User: The target is the ferredoxin CarAc from Planctomycetaceae, with this sequence: MPRARLCAVDDVRPGTAGEFPVGDRLVALFRLAEPWEGREWFALDGLCPHAGGPLGAGALTGCVVTCPWHGWQFDVTDGTHTLTPQIRHQSFSVWVEEGDVWADLPDPD

The starting design is a 71-residue minibinder: QNPYSLWTEDQMIESIYKRFQFLLSPRKSKKSKKKLKKIIKTAVREMGNLKALMDFIPEKDRKEFKELLNQ

The two are predicted to dock like this:
């Protein structure tokens, strides 16, 4: 599974998100203000499944991101929509190496 | 205030232009291009203020952006 560098750790403040284009994807990267089960970093596909809004520009409250276009909310730890859990947005594994944030990004489609 | 956005018109305009820039970046699959074109067209329609969007778009990109909207 191809890995990609998203950013430096300091590019995203705790409790915020960023949007990072990588190849054929926009990746939404989330840094939790308080780690969930010891994990601080999470990533979803950056295009909200509703209408393609920028999840990486959304407000992050705890583990929940709110898309700024239409207010859909997702749990960033597993990609599930908070009100309609059958909607599961694609999530990616992320980790830190030597001050950089990396993700495993499978080939699209 | 835009009833479809939690934030400003300028933030909406900027995110539409970023998607257009991403659409034009190299190595896009045909499926990814089709998806992005649909997203951009729908977002422009919902925003409604095409003049403000076109004024934001750099002059060098306006022709290609207009062509996208007319496809």
């Amino acid at each position: 599974m191809p890995r990609a560098r998203l950013c430096a750790v300091d590019d995203v403040r705790p409790g915020t998100a960023g949007e990072f284009p990588v190849g054929d994807r926009l990746v939404a990267l989330f840094r939790l203000a308080e780690p969930w089960e010891g994990r601080e970093w999470f990533a979803l596909d950056g295009l909200c499944p509703h209408a393609g809004g920028p999840l990486g520009a959304g407000a992050l409250t705890g583990c929940v991101v709110t898309c700024p276009w239409h207010g859909w909310q997702f749990d960033v730890t597993d990609g599930t929509h908070t009100l309609t859990p059958q909607i599961r947005h694609q999530s990616f594994s992320v980790w830190v190496e030597e001050g950089d944030v990396w993700a495993d990004l499978p080939d699209p489609d | 205030q835009n009833p479809y956005s939690l934030w400003t018109e300028d933030q909406m305009i900027e995110s539409i232009y970023k998607r257009f820039q991403f659409l034009l970046s190299p190595r896009k699959s045909k499926k990814s291009k089709k998806k992005l074109k649909k997203i951009i067209k729908t977002a422009v329609r919902e925003m409604g203020n095409l003049k403000a969007l076109m004024d934001f778009i750099p002059e060098k990109d306006r022709k290609e952006f207009k062509e996208l909207l007319n496809q």

Where does it sit on the target?

Reply: It covers the target's Pro68, Trp69 and His70 loop, the stretch from Ala51 to Ala57, and a patch running from Glu19 to Leu26. All structures and outcomes here come from computation, not experiment.

User: With that design as the baseline, what do the binder substitutions Phe22 to Tyr and Ser29 to Arg do?

Reply: Together they are predicted to be very harmful. Phe22 rests against the target's Pro21, Asp24, Arg25 and Leu26, while Ser29 hydrogen-bonds to Asp24. The mutant cannot be placed reliably, and neither substitution can be blamed alone.

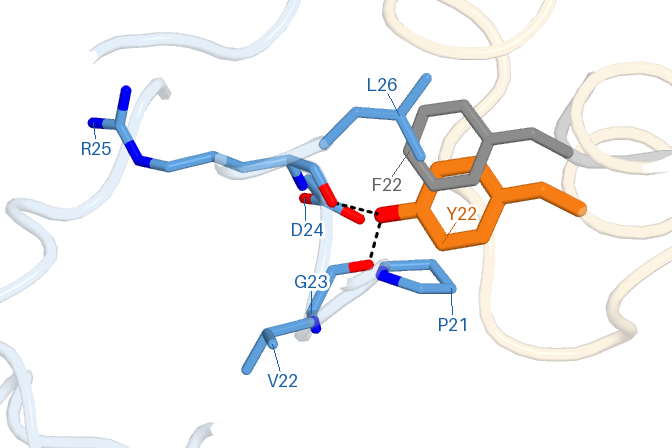
Phe22 to Tyr, with the old side chain gray, the new one orange and target residues Pro21 through Leu26 blue. Only one of the repeated predictions is pictured each time, with dashes for its possible hydrogen bonds; the text counts only contacts that most of the models share.

User: What about Glu46 to Val?

Reply: That is predicted to be very harmful. Glu46 hydrogen-bonds to the target's His70, which valine's side chain cannot do. That loss may be the cause, though the mutant's placement is uncertain.

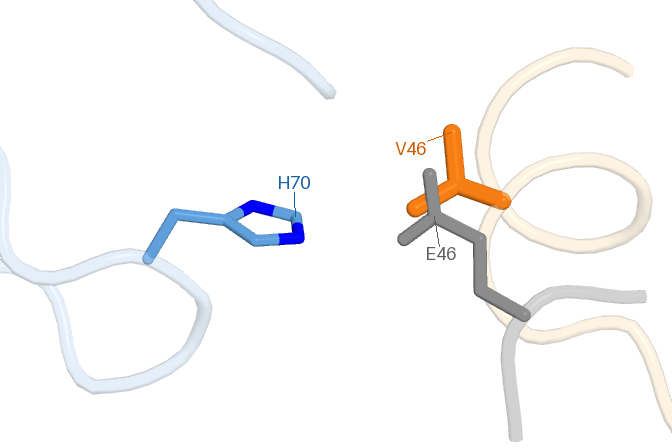
Glu46 to Val beside target His70.

User: Leu6 to Pro with Ile39 to Val?

Reply: The pair is predicted to be harmful. Leu6 lies against the target's Pro68, and Ile39 against its Ala51, Gly52 and Trp69. Proline constrains the backbone and valine offers less nonpolar surface, but no dependable pose shows whether either matters.

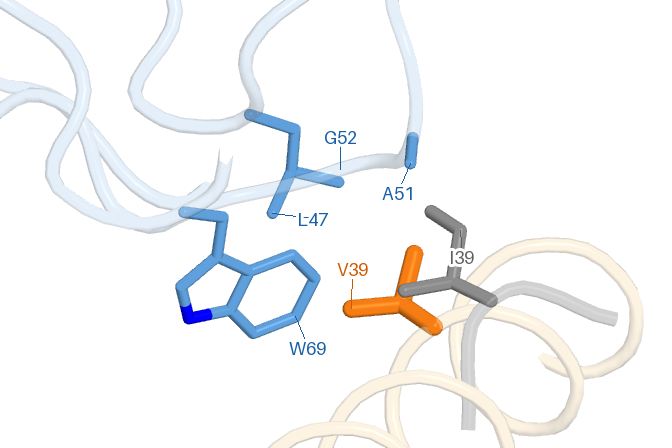
Ile39 to Val among target Leu47, Ala51, Gly52 and Trp69.

User: And Leu6 to His?

Reply: It is predicted to be harmless but no gain, so the baseline stays. Histidine gives up the contact with target Pro68. Elsewhere, binder Lys18 gains a salt bridge to target Glu19 while binder Lys31 loses one to target Asp109, so the changes may balance.

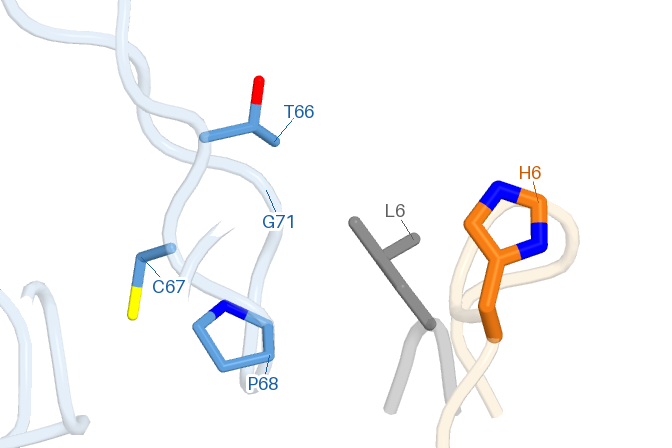
Leu6 to His near target Thr66, Cys67 and Pro68.

User: Phe22 to Leu with Ile39 to Phe?

Reply: This mutant is predicted to be very harmful. It shrinks the side chain by target Pro21 and Leu26 and enlarges the one by target Gly52 and Trp69. Either could spoil the fit, but the new contacts are unresolved.

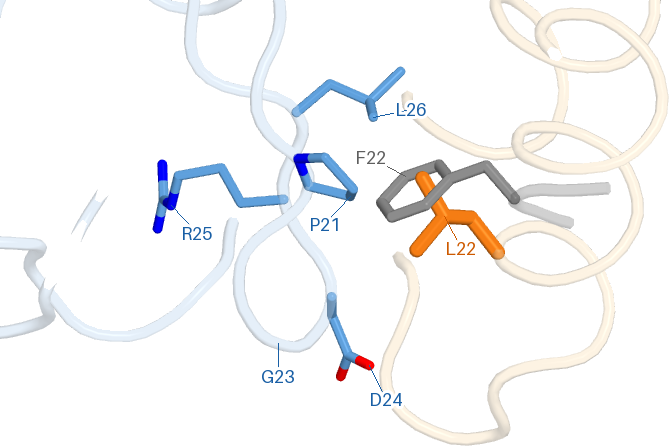
Phe22 to Leu near target Pro21, Asp24, Arg25 and Leu26.

User: Ala43 to Glu?

Reply: Glutamate is predicted to be very harmful here. Ala43 sits against the target's Trp69, where a longer, charged side chain plausibly fits poorly. There is no trustworthy pose to confirm that.

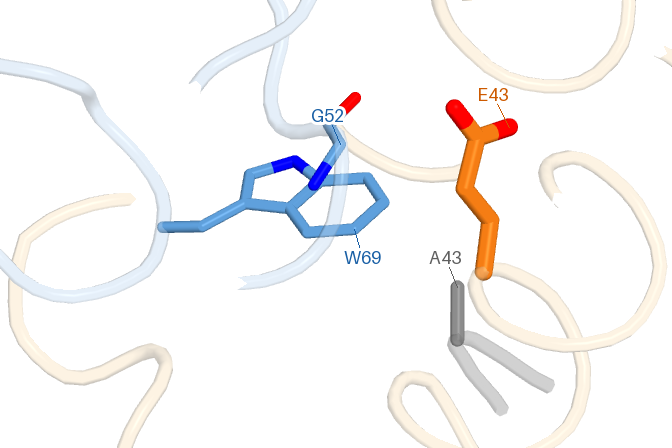
Ala43 to Glu beside target Gly52 and Trp69.

User: How does Met12 to Tyr fare?

Reply: It is predicted to be very helpful, and becomes the baseline. Both residues contact the target's Trp69, but a flat aromatic ring may suit the indole better than a flexible chain does. Binder Ser5 also gains hydrogen bonds to the target backbone at Pro68 and Trp69, and the backbone of binder Ser29 gains one to target Asp24.

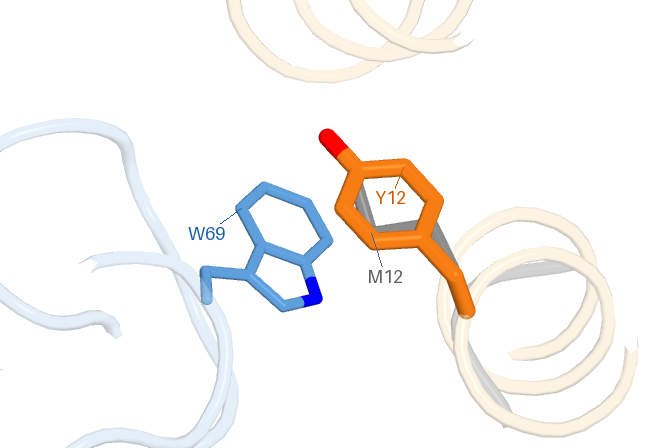
Met12 to Tyr beside target Trp69.

User: On that baseline, Leu36 to Met?

Reply: The substitution is predicted to be very harmful. Leu36 only grazes the target's Leu47, and methionine makes no lasting contact. Binder Phe22 also loses contact with target Asp24 and Arg25, so leucine may help position the binder's helices.

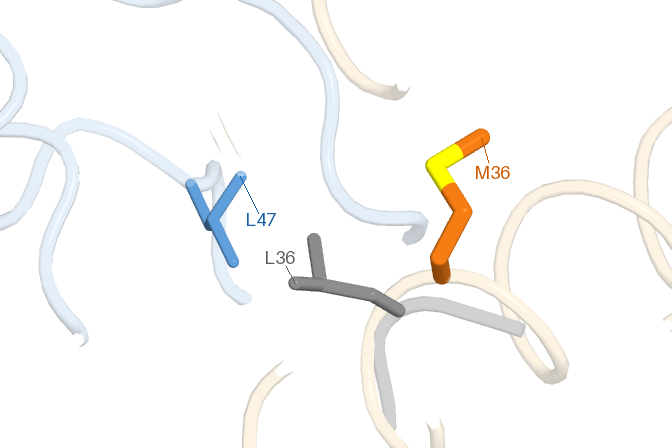
Leu36 to Met near target Leu47.

User: Pro26 to Ala with Lys31 to Glu?

Reply: They are predicted to be harmful together. Ala26 gains a faint contact with target Gly23, Glu31 drops lysine's faint contact with target Asp109, and binder Lys28 loses its hydrogen bond to Gly23. A looser loop or charge repulsion could be responsible.

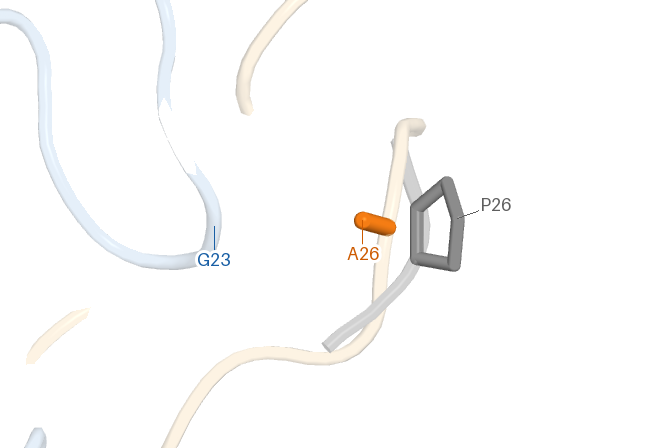
Pro26 to Ala near target Gly23.

User: What about Phe22 to Tyr alone?

Reply: It is predicted to be harmful. Tyrosine keeps the contacts with target Pro21, Arg25 and Leu26 and hydrogen-bonds to the backbone of the latter two, but leaves Asp24. The new bonds may not repay the cost of taking a hydroxyl out of water.

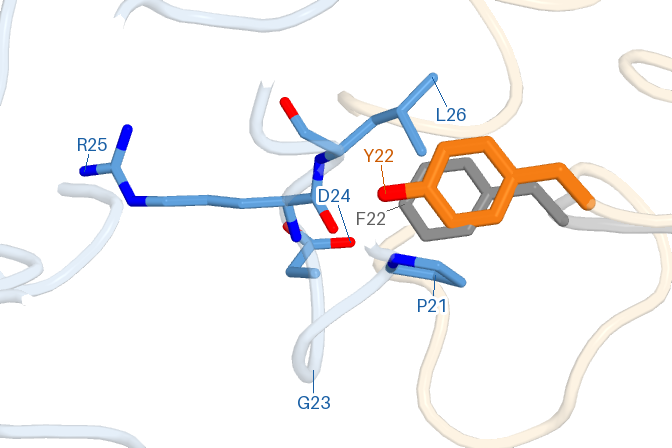
Phe22 to Tyr among target Pro21, Asp24, Arg25 and Leu26.

User: Arg19 to Ile with Arg27 to Leu?

Reply: The combination is predicted to be very harmful. Arg19 forms a salt bridge with target Glu19 and hydrogen-bonds to the target backbone at Gly52 and Gly53. Isoleucine offers only nonpolar contact with target Leu47 and Trp69, while Leu27 lies closer against target Gly23 and Asp24 than arginine does. Losing Arg19's polar network is the likelier cause, though it is not isolated.

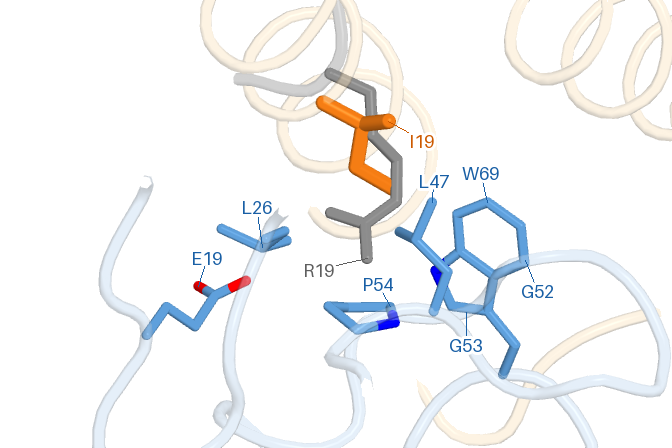
Arg19 to Ile among target Glu19, Leu47, Gly52, Gly53 and Trp69.

User: Ser15 to Thr?

Reply: Threonine is predicted to be harmful. Serine's hydrogen bond to target Trp69 gives way to packing against that residue and target Pro54. Binder Arg19 also loses its bonds to target Gly52 and Gly53, suggesting that the extra methyl crowds it.

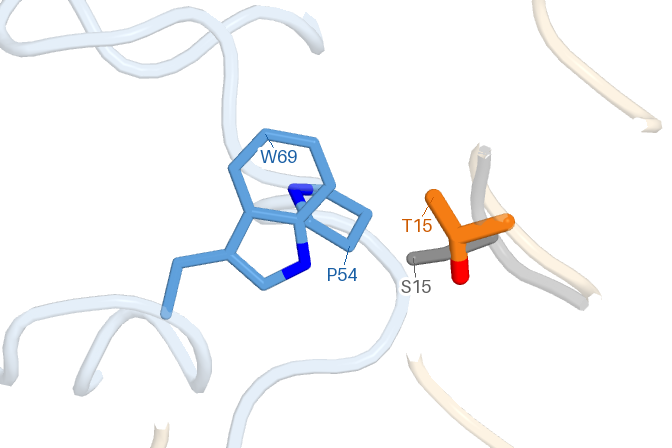
Ser15 to Thr beside target Pro54 and Trp69.

User: And Phe22 to Leu alone?

Reply: That is predicted to be very harmful. Leucine still meets the target's Asp24, Arg25 and Leu26 but misses Pro21, and binder Lys28 loses its bond to target Gly23. This patch seems to need the ring's full reach.

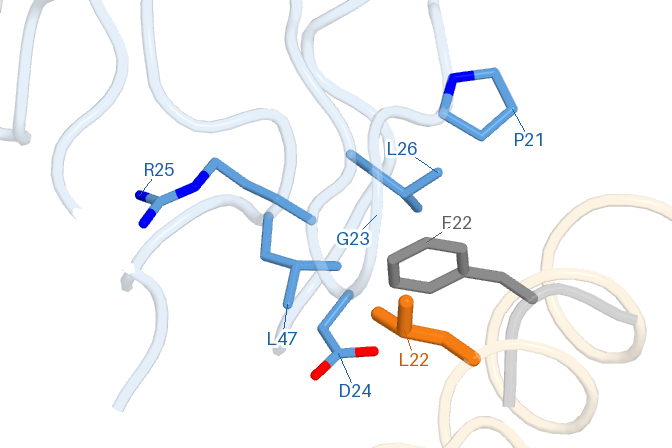
Phe22 to Leu among target Pro21, Asp24, Arg25 and Leu26.

User: Lys28 to Leu?

Reply: It is predicted to be neutral, and is not kept. Lysine hydrogen-bonds to the target's Gly23 backbone and leans on Asp24, whereas leucine just brushes both. That bond therefore looks dispensable.

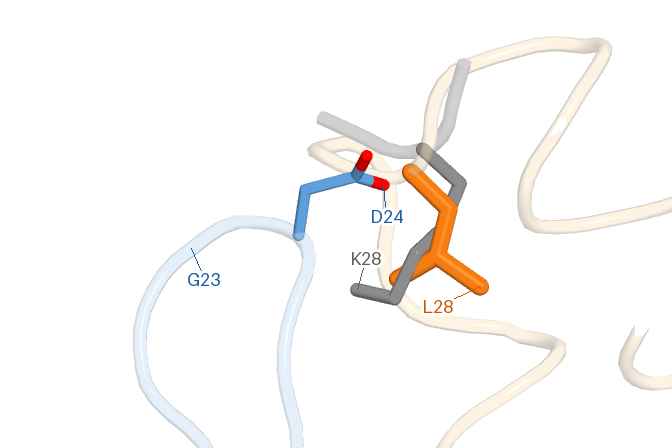
Lys28 to Leu near target Gly23 and Asp24.

User: Trp7 to Met with Ser32 to Met?

Reply: This mutant is predicted to be helpful, and becomes the baseline. Met7 keeps tryptophan's contact with target Pro68 but not those with Pro54 and Ala57. Met32 trades serine's hydrogen bond to target Asp24 for packing against Asp24 and Leu47, and binder Lys35 now reaches Leu47 too. Covering that nonpolar side chain may explain the gain, but neither substitution can take sole credit.

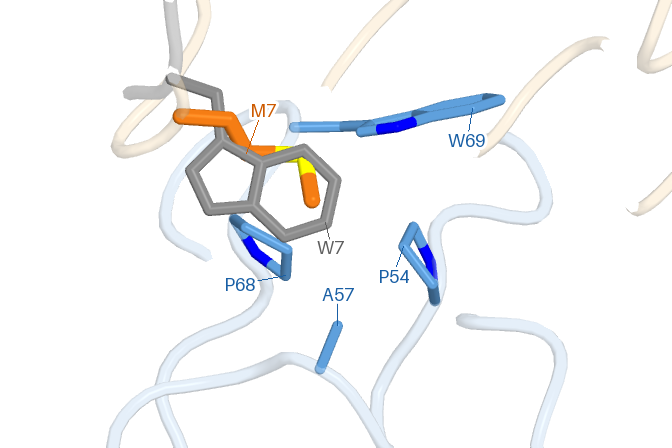
Trp7 to Met near target Pro54, Ala57, Pro68 and Trp69.

User: Lys41 to Ile?

Reply: Isoleucine is predicted to be harmless, leaving the baseline as it is. Neither residue makes steady contact with the target, which fits the lack of change.

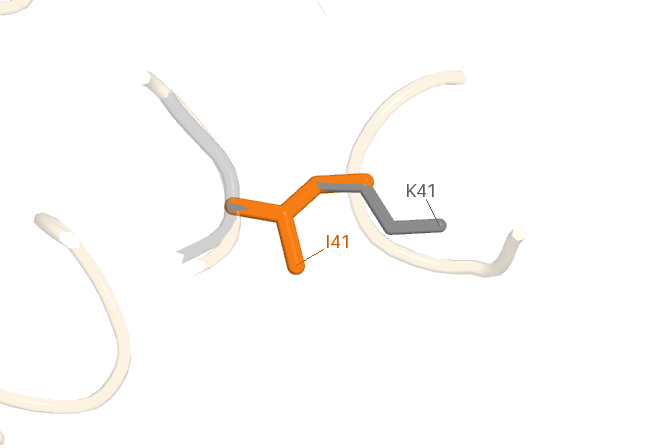
Lys41 to Ile, with no target residue close enough to draw.

User: Tyr4 to Ser with Lys28 to Pro?

Reply: The pair is predicted to be neutral, and is not carried forward. Ser4 drops tyrosine's glancing contacts with target Pro68, Trp69 and His70. Pro28 loses lysine's hydrogen bond and only skims target Gly23 and Asp24, much as leucine does.

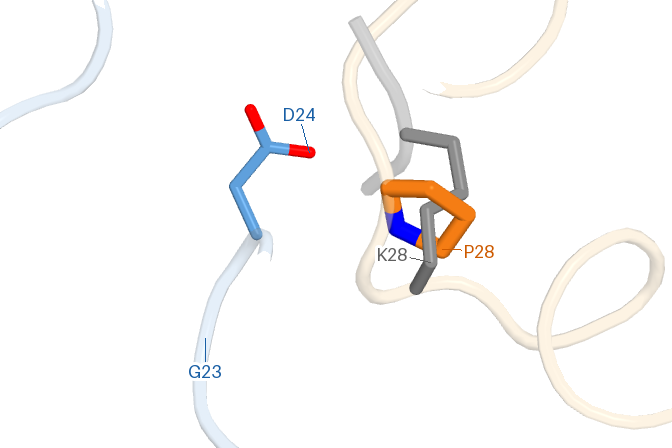
Lys28 to Pro near target Gly23 and Asp24.

User: Lys28 to Pro with Lys37 to Arg?

Reply: These are predicted to be very harmful together. Lys28 contacts target Gly23 and Asp24, Lys37 has no steady partner on the target, and the mutant has no reliable placement. Since Pro28 is tolerated alongside Ser4, suspicion falls on Arg37 or the combination, but the contacts do not explain the result.

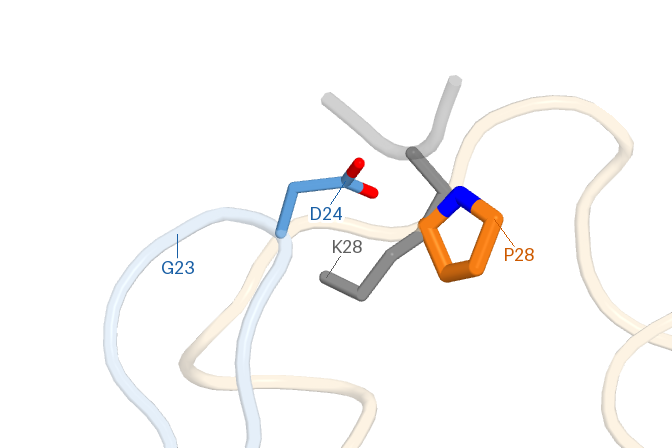
Lys28 to Pro, laid onto the earlier design's pose near target Gly23 and Asp24.

User: Which design is best overall?

Reply: The one carrying Trp7 to Met, Met12 to Tyr and Ser32 to Met: QNPYSLMTEDQYIESIYKRFQFLLSPRKSKKMKKKLKKIIKTAVREMGNLKALMDFIPEKDRKEFKELLNQ

It is predicted to be far better than the start, with a confidently modelled interface.

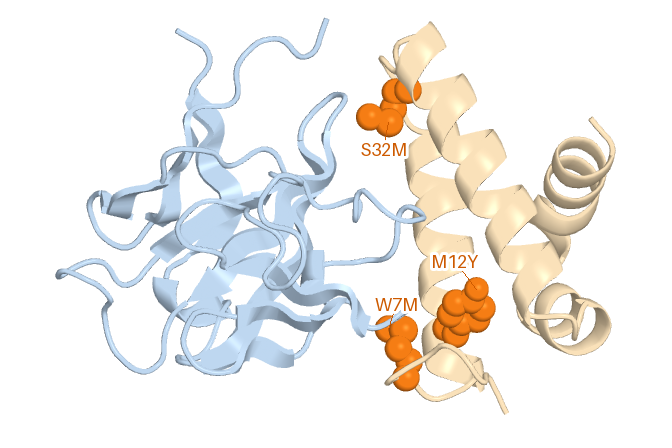
The final complex, with the target pale blue, the binder pale orange and the substituted side chains as orange spheres.

User: What does this target want from a binder?

Reply: The predictions favor surrounding target Trp69 with an aromatic ring at binder position 12, a small hydrogen-bonding serine at 15, a nonpolar isoleucine at 39 and a compact alanine at 43. They favor Arg19 for target Glu19 and the Gly52 and Gly53 backbone, Glu46 for target His70, and Phe22 for the target patch from Pro21 to Leu26. Methionines at binder positions 7 and 32, against target Pro68 and Leu47, are favored as a pair. The evidence for positions 19 and 39 also comes only from paired substitutions.

Binder positions 4, 6, 28 and 41 tolerate some change. The predictions disfavor leucine or tyrosine at 22, threonine at 15, glutamate at 43 and valine at 46. They also favor keeping Leu36 over methionine, even though it hardly meets the target.